The target was the tetracyclin repressor SlmA-like C-terminal domain-containing protein from Actinomycetes.

Target sequence: MRGSGRMAALQLIEAIDQHGAERVSQVRDVLVRHPDVRVQDLDVAAELVVGTVELNTHKLMATPHPVQVERVEKELVAMITRYLHGDR

Starting minibinder sequence: STALVVGLMLQFMKGFIDQLPPEQAVAPLEELNKLVDIHNKIIATDDPVVERELEDEFARSLEKFVETFIEQRNA

Structure prediction before any mutation:
Amino acid sequence: MRGSGRMAALQLIEAIDQHGAERVSQVRDVLVRHPDVRVQDLDVAAELVVGTVELNTHKLMATPHPVQVERVEKELVAMITRYLHGDR
Amino acid sequence: STALVVGLMLQFMKGFIDQLPPEQAVAPLEELNKLVDIHNKIIATDDPVVERELEDEFARSLEKFVETFIEQRNA
Repeated sequence: MRGSGRMAALQLIEAIDQHGAERVSQVRDVLVRHPDVRVQDLDVAAELVVGTVELNTHKLMATPHPVQVERVEKELVAMITRYLHGDR
Repeated sequence: STALVVGLMLQFMKGFIDQLPPEQAVAPLEELNKLVDIHNKIIATDDPVVERELEDEFARSLEKFVETFIEQRNA
């Protein structure tokens, strides 16, 4: 399996259909495998990451005026990365 | 972490498309598949310059996807 960590992220796109607990569990498994992750409670971190992405994706998809989509995406990635790496 | 966040976004966006009637889902799904292709290229590359270029392409293409979905939902 080439690029195992990257393939695990790809499999999240294709394996999860609509069960929120299952999605959180798969995110937790990704976080456990990445040594750069510095959060202490991985279950809580997985819940926060999934919920934050879900909320912000919903806002992008529901707005009648989808402006700054590119900037929102980039800032969301940066915010979550900082949280996971411990840059508080 | 980009791959994780983008992967989750794509999953949630697919979930919104799944709520559309099948005929309204065709165009948004085509746009989503383009985003998935860009994401897969990001995952596959080892070159940080290429990775940055693909991430910029992804972000620009995301706006197109959102516009397409909203047009179909409102149709």

All structures and binding outcomes here are computational estimates, and none was measured in an experiment.

## Trial 1: E63K/F69Y

In binder helix 3, Glu63 lay against target Val69, and Phe69 against target Met61. With E63K/F69Y, predicted affinity rose, and the variant became the baseline. Tyr69 kept the Met61 contact, while Lys63 only grazed target Pro66, Val67, Val69 and Glu70. Binder Asp56 also no longer sat close to the like-charged Glu70. Lysine may suit this acidic neighborhood better than glutamate, although neither substitution was tested alone.

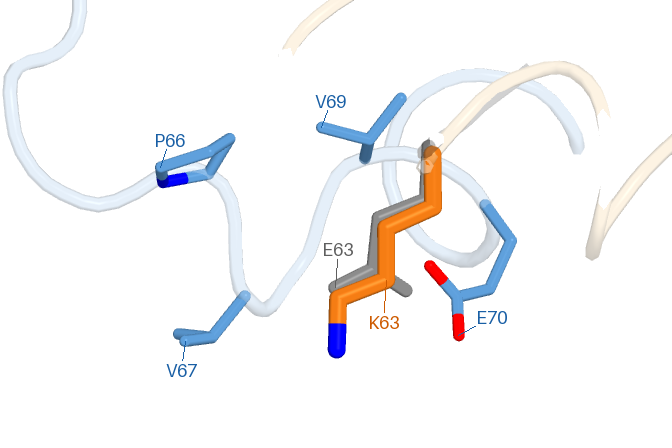
E63K is shown with target Pro66, Val67, Val69 and Glu70, with the old side chain in gray, the new one in orange and target residues in blue. Only one of the repeated predictions is pictured each time, with dashes for its possible hydrogen bonds; the description keeps to bonds found in a majority of the models.

## Trial 2: D56W/L62D/F65R

Binder Asp56 had marginal contact with target Lys74, Leu62 rested on target Val69 and Glu73, and Phe65 covered target Met61. D56W/L62D/F65R scored far below the baseline and was dropped. Trp56 found no steady partner, and Asp62 put a negative charge beside Glu73. Arg65 formed a salt bridge with that glutamate but left Met61. The new ion pair probably could not offset charge repulsion and lost hydrophobic packing.

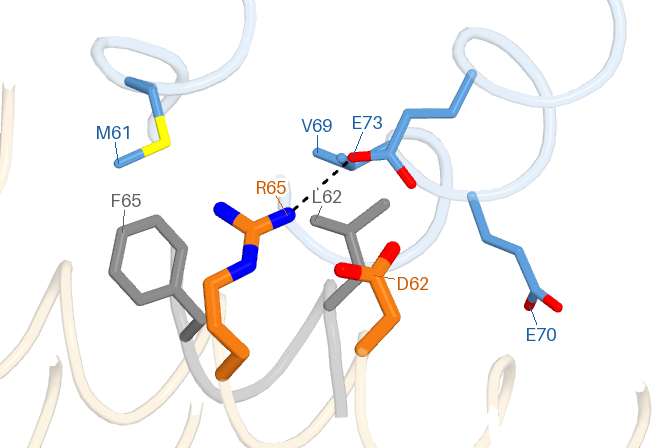
L62D and F65R are shown with target Met61, Val69, Glu70 and Glu73.

## Trial 3: S1M

S1M replaced the binder's N-terminal serine, which touched target Thr81. Predicted affinity was essentially unchanged, and Ser1 stayed. Methionine reached target His34 and Leu84 as well as Thr81. Extra contacts at a chain end may be worth little, because holding a mobile residue in place costs entropy.

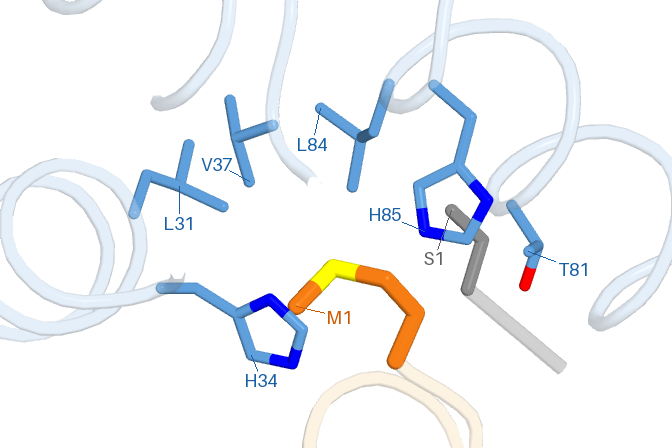
S1M is shown among target residues including His34, Thr81 and Leu84.

## Trial 4: M9A/M13Q

In binder helix 1, Met9 contacted target Glu73 and Met13 contacted target Met61. M9A/M13Q was expected to reduce affinity sharply and was not kept. The variant could not be placed reliably on the target, so its contacts were unknown. Shortening one methionine and making the other polar plausibly removed important hydrophobic surface, but their shares could not be separated.

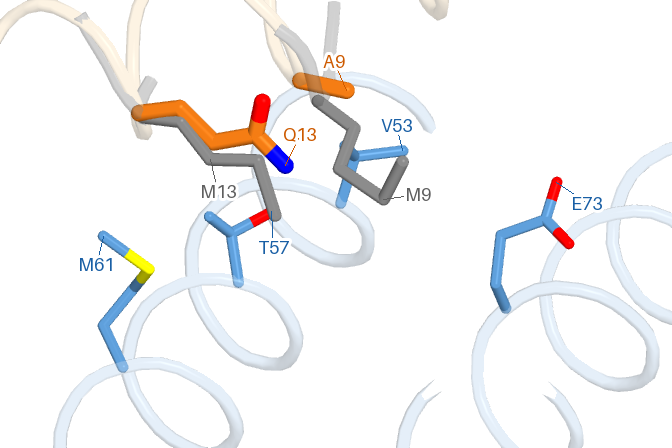
M9A and M13Q are laid onto the earlier design's pose, beside target Val53, Thr57, Met61 and Glu73.

## Trial 5: L62A

L62A shortened the binder leucine that lay across target Val69 and Glu73. Predicted affinity fell, so Leu62 was retained. Alanine only brushed Val69, and new contacts from binder Met9 to target Val53 and binder Ile70 to target Pro64 did not compensate. This single substitution suggested that leucine's nonpolar bulk mattered even when no repulsive charge was introduced.

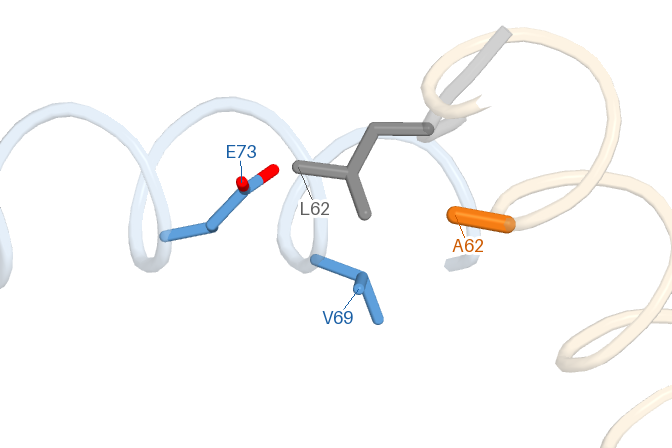
L62A is shown with target Val69 and Glu73.

## Trial 6: F65H

F65H exchanged the binder phenyl ring on target Met61 for an imidazole. The variant scored far below the baseline and was discarded. His65 still lay against Met61, so the contacts alone did not explain the loss. A smaller, more polar ring may cover methionine poorly and cost more to remove from water, a reading also consistent with Arg65 in trial 2.

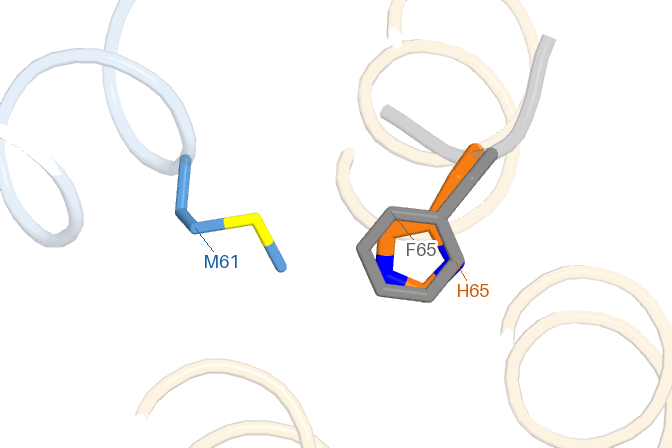
F65H is shown beside target Met61.

## Trial 7: E67V

Binder Glu67, in helix 3, made only glancing contact with target Pro66. E67V left predicted affinity about level and was not carried forward. Valine was just as marginal against Pro66, probably sitting too far toward the rim for its hydrophobicity to help.

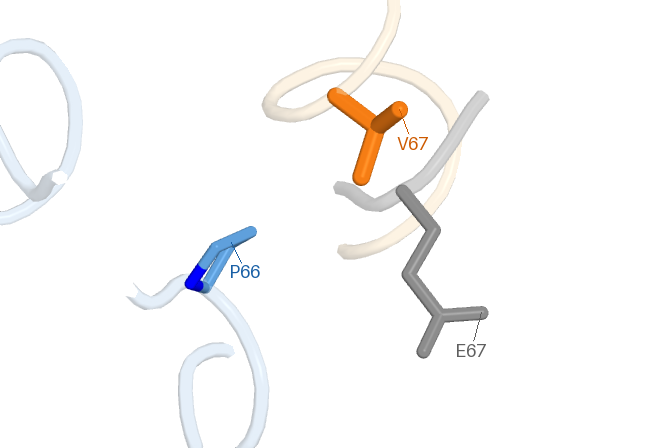
E67V is shown beside target Pro66.

## Trial 8: M9L

M9L put a branched side chain in place of the binder methionine touching target Glu73. It scored on a par with the baseline, which kept Met9. Leu9 contacted target Thr57 instead. Elsewhere, binder Leu4 reached target Leu31, while target Glu70 gained a backbone hydrogen bond with binder Arg60 and packing from binder Lys63. Position 9 appeared to accept another nonpolar residue of similar size.

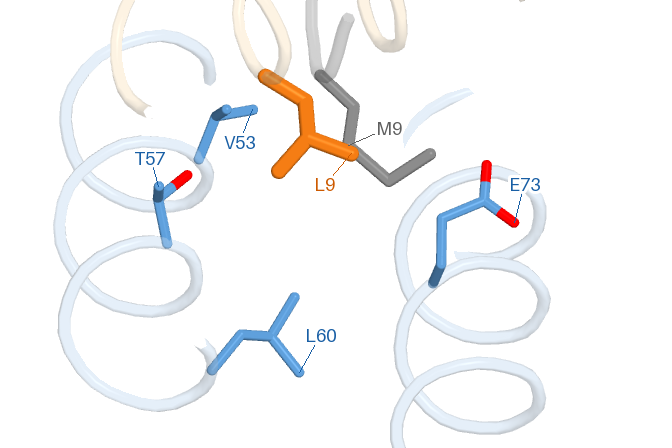
M9L is shown with target Val53, Thr57, Leu60 and Glu73.

## Trial 9: F16M/E51R

Binder Phe16 sat against target His58 and Met61, whereas binder Glu51 had no persistent target contact. F16M/E51R made no appreciable difference to predicted affinity, and the baseline stood. Met16 kept both partners, Arg51 found none, and binder Ile70 gained contact with Met61. A flexible hydrophobic chain seemed able to stand in for the ring at position 16.

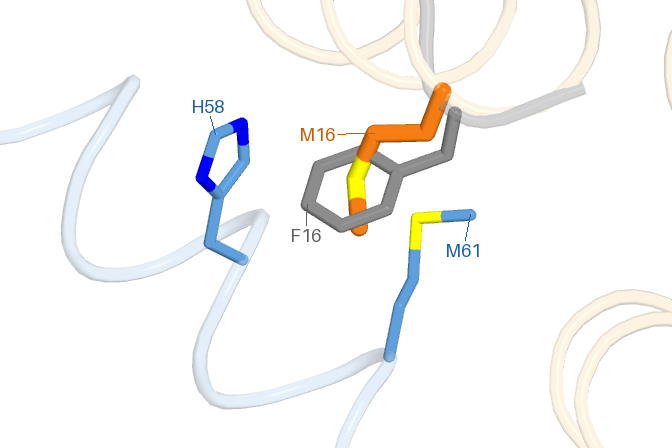
F16M is shown with target His58 and Met61.

## Trial 10: V6H

Val6, in binder helix 1, lay just within reach of target Glu73 and Val77. V6H was expected to enhance affinity and entered the baseline. His6 made a hydrogen bond to Glu73, and binder Lys63 settled against target Val69 and Glu70. The likely gain came from giving the Glu73 carboxylate a polar partner, which valine's side chain could not provide.

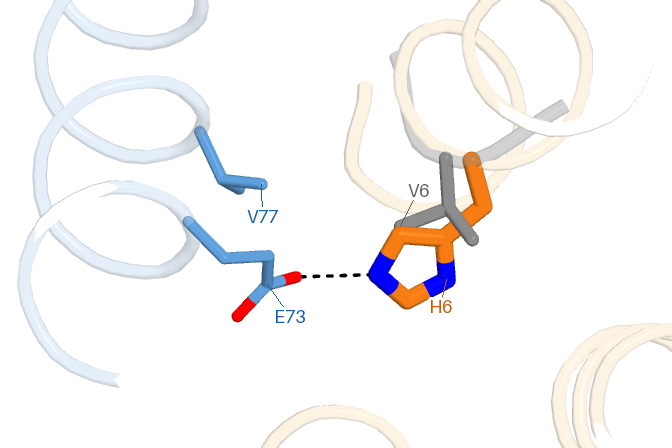
V6H is shown with target Glu73 and Val77.

## Trial 11: F12Y/Y69F

Binder Phe12 nestled among target Arg23, Val53, Glu54 and Thr57, and binder Tyr69 touched target Met61. F12Y/Y69F added a hydroxyl to one ring and removed it from the other. The pair scored below the baseline and was set aside. Both rings kept their partners, and Tyr12 added a hydrogen bond to the backbone of target Val50. Burying that hydroxyl may have cost more than the bond returned, but the reversion at position 69 could also have been responsible.

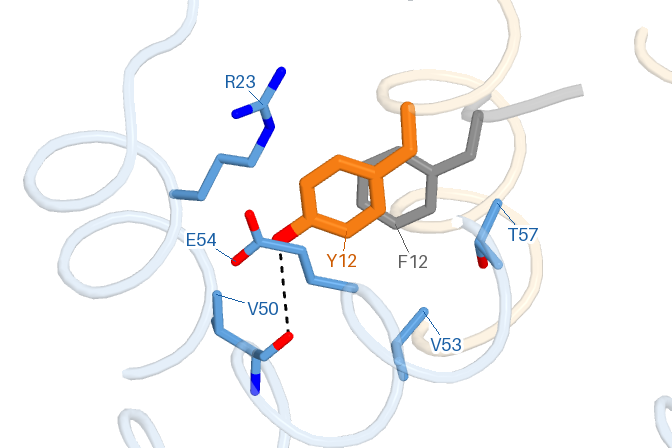
F12Y is shown with target Arg23, Val50, Val53, Glu54 and Thr57.

## Trial 12: G15P/Q24N/A75Q

G15P/Q24N/A75Q changed binder Gly15 in helix 1, Gln24 in helix 2 and the C-terminal Ala75, none of which steadily touched the target. Predicted affinity rose, and all three substitutions joined the baseline. The new residues made no lasting target contacts either, although binder Met13 now reached target Thr57. Proline restricts the backbone and might have adjusted helix 1, but the contacts did not identify a cause or single out a substitution.

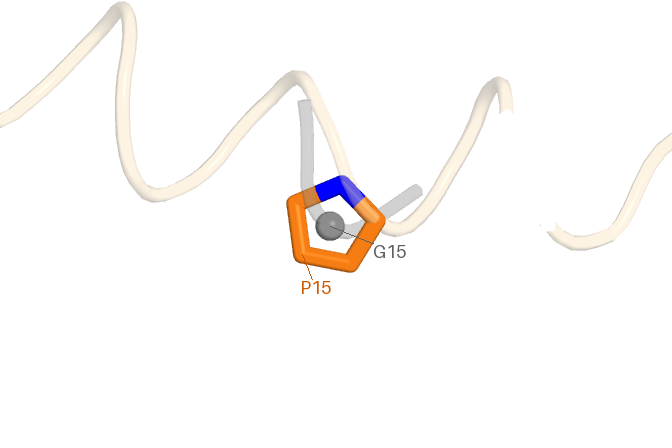
G15P is shown with no target residue close enough to be drawn.

## Trial 13: F16Y

F16Y added a hydroxyl to the binder ring resting on target His58 and Met61. The variant scored about even with the baseline, so Phe16 remained. Tyr16 kept both contacts and hydrogen-bonded to His58. Binder Met9 lost target Glu73, and binder Val66 replaced Glu67 against target Pro66. Since phenylalanine, methionine and tyrosine fared similarly, packing probably mattered more here than hydrogen bonding.

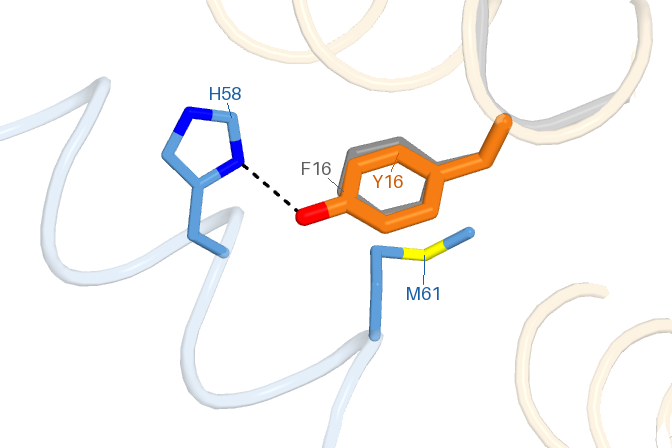
F16Y is shown with target His58 and Met61.

## Trial 14: A3E/F12Y/F16G

In binder helix 1, Ala3 had no stable target contact, Phe12 met target Arg23, Val53, Glu54 and Thr57, and Phe16 met target His58 and Met61. Predicted affinity fell with A3E/F12Y/F16G, and the baseline was kept. Glu3 found no partner, Tyr12 held the same neighbors, and Gly16 scarcely reached Met61. Among other shifts, binder Met9 and Met13 lost target Glu73 and Thr57, respectively. Glycine removed packing and may have loosened the helix, though F12Y was again a possible contributor.

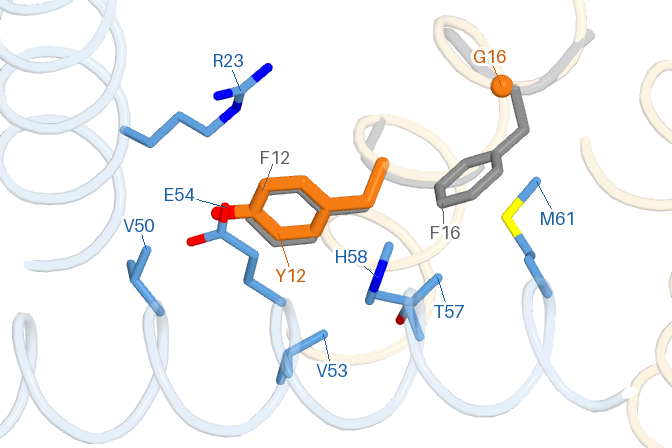
F12Y and F16G are shown among target residues including Arg23, Val53, Glu54, Thr57, His58 and Met61.

## Trial 15: L4Y/F12K/R60Y

Binder Leu4 touched target Val27, Phe12 occupied its site between target Arg23 and Thr57, and Arg60 skimmed target Glu70. L4Y/F12K/R60Y scored far below the baseline and was rejected. The binder shifted, with Tyr4 on target Val30 and Leu84, and Tyr60 on Glu70. Lys12 retained target Glu54 and Thr57 but lost Arg23 and Val53, while binder Ser1 and Val5 lost target Thr81 and Leu76. A charge in the phenylalanine site and a larger residue at position 4 may both have unseated helix 1.

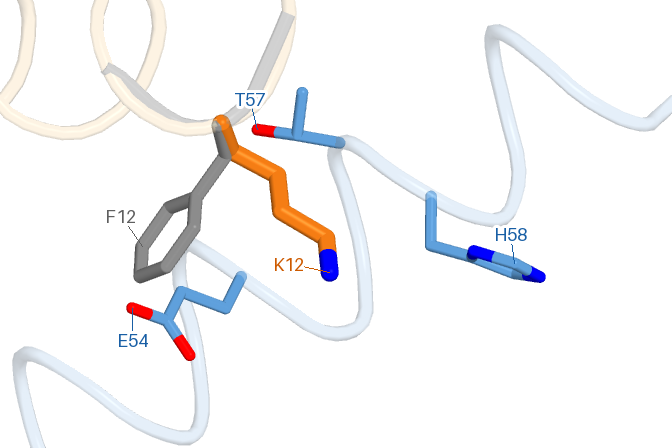
F12K is shown with target Glu54, Thr57 and His58, with the old binder laid onto the new pose.

## Trial 16: L4E/F12Y/E55P

L4E/F12Y/E55P replaced binder Leu4 on target Val27, Phe12 in the site around target Val53, and Glu55, which lightly touched target Lys74. Predicted affinity fell steeply, and none was adopted. Glu4 contacted target Val30 instead, Tyr12 kept the phenylalanine's partners, and Pro55 remained marginal. Binder Ser1 and Ile70 lost target Thr81 and Thr63, and binder Glu67 lost target Pro66. A carboxylate against valine, a proline within helix 3 and the hydroxyl at position 12 were all plausible liabilities.

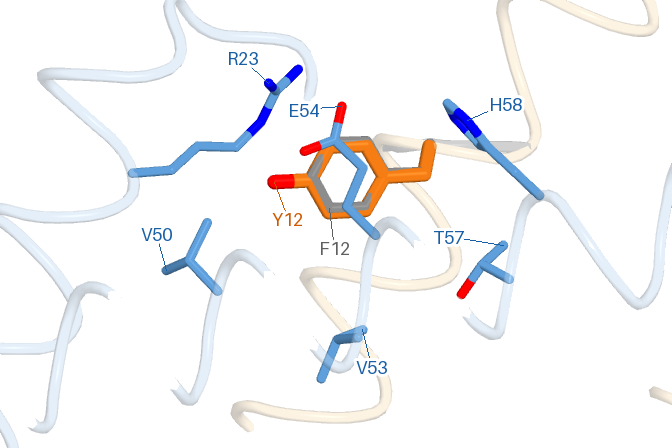
F12Y is shown with target Arg23, Val50, Val53, Glu54, Thr57 and His58, with the old binder laid onto the new pose.

## Trial 17: F58K/K63I/V66M

In binder helix 3, Phe58 grazed target Glu73, Lys63 lay on target Val69 and Glu70, and Val66 also touched Val69. F58K/K63I/V66M was expected to reduce affinity, leaving the baseline in place. Lys58 formed a salt bridge with Glu73, Ile63 kept only Glu70, and Met66 spread across target Met61, Pro66 and Val69. Other contacts rearranged, and the salt bridge from binder Asp56 to target Lys74 disappeared, as did binder Met13's contact with target Thr57. Such losses may have outweighed the gains, but no one substitution could be blamed.

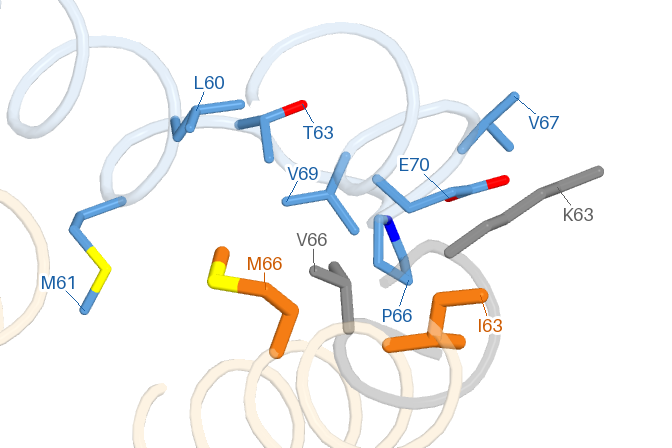
V66M and K63I are shown among target residues including Met61, Pro66, Val69 and Glu70.

## The best design and what the predictions favored

The best design came from trial 12 and carried V6H/G15P/Q24N/E63K/F69Y/A75Q. It scored far above the starting design, and its interface was predicted with confidence.

Final sequence: STALVHGLMLQFMKPFIDQLPPENAVAPLEELNKLVDIHNKIIATDDPVVERELEDEFARSLKKFVETYIEQRNQ

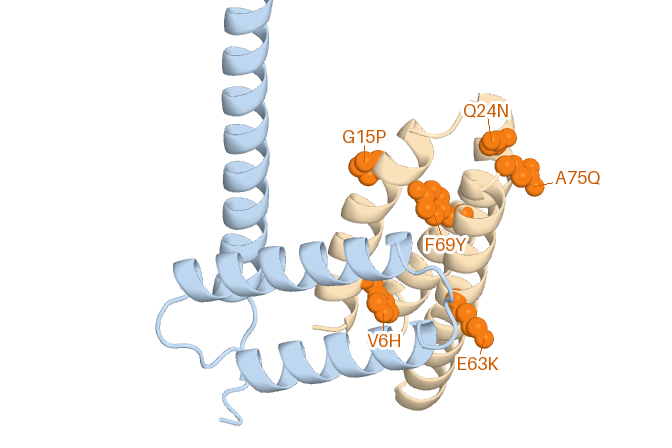
The whole final complex is shown with the target in pale blue, the binder in pale orange and the side chains that differ from the start as orange spheres.

The predictions favored a largely hydrophobic face built from binder helices 1 and 3. In helix 1, Leu4, Val5 and Leu8 covered target Val27, Val50, Val53, Leu76, Val77 and Ile80. Phenylalanine was the best-supported choice at binder position 12, although tyrosine and lysine were only tried alongside other substitutions. Sizeable side chains with nonpolar surface suited the nearby positions: methionine or leucine at 9, methionine at 13, and phenylalanine, methionine or tyrosine at 16.

In helix 3, single substitutions gave the clearest support for binder Leu62 against target Val69 and Glu73, and for binder Phe65 against target Met61. Among polar residues, binder His6 facing target Glu73 was the one isolated improvement. Binder Lys63 and Tyr69 were favored as a pair, and Pro15, Asn24 and Gln75 as a group without a clear contact explanation.

The predictions argued against shrinking binder Leu62 or making Phe65 polar. Less directly, they disfavored charges at positions 4, 12 and 62, stripping hydrophobic bulk from helix 1, and proline at position 55. Added hydrogen bonds and salt bridges were no guarantee of higher predicted affinity, and the favored designs gained polar contacts while preserving the hydrophobic face.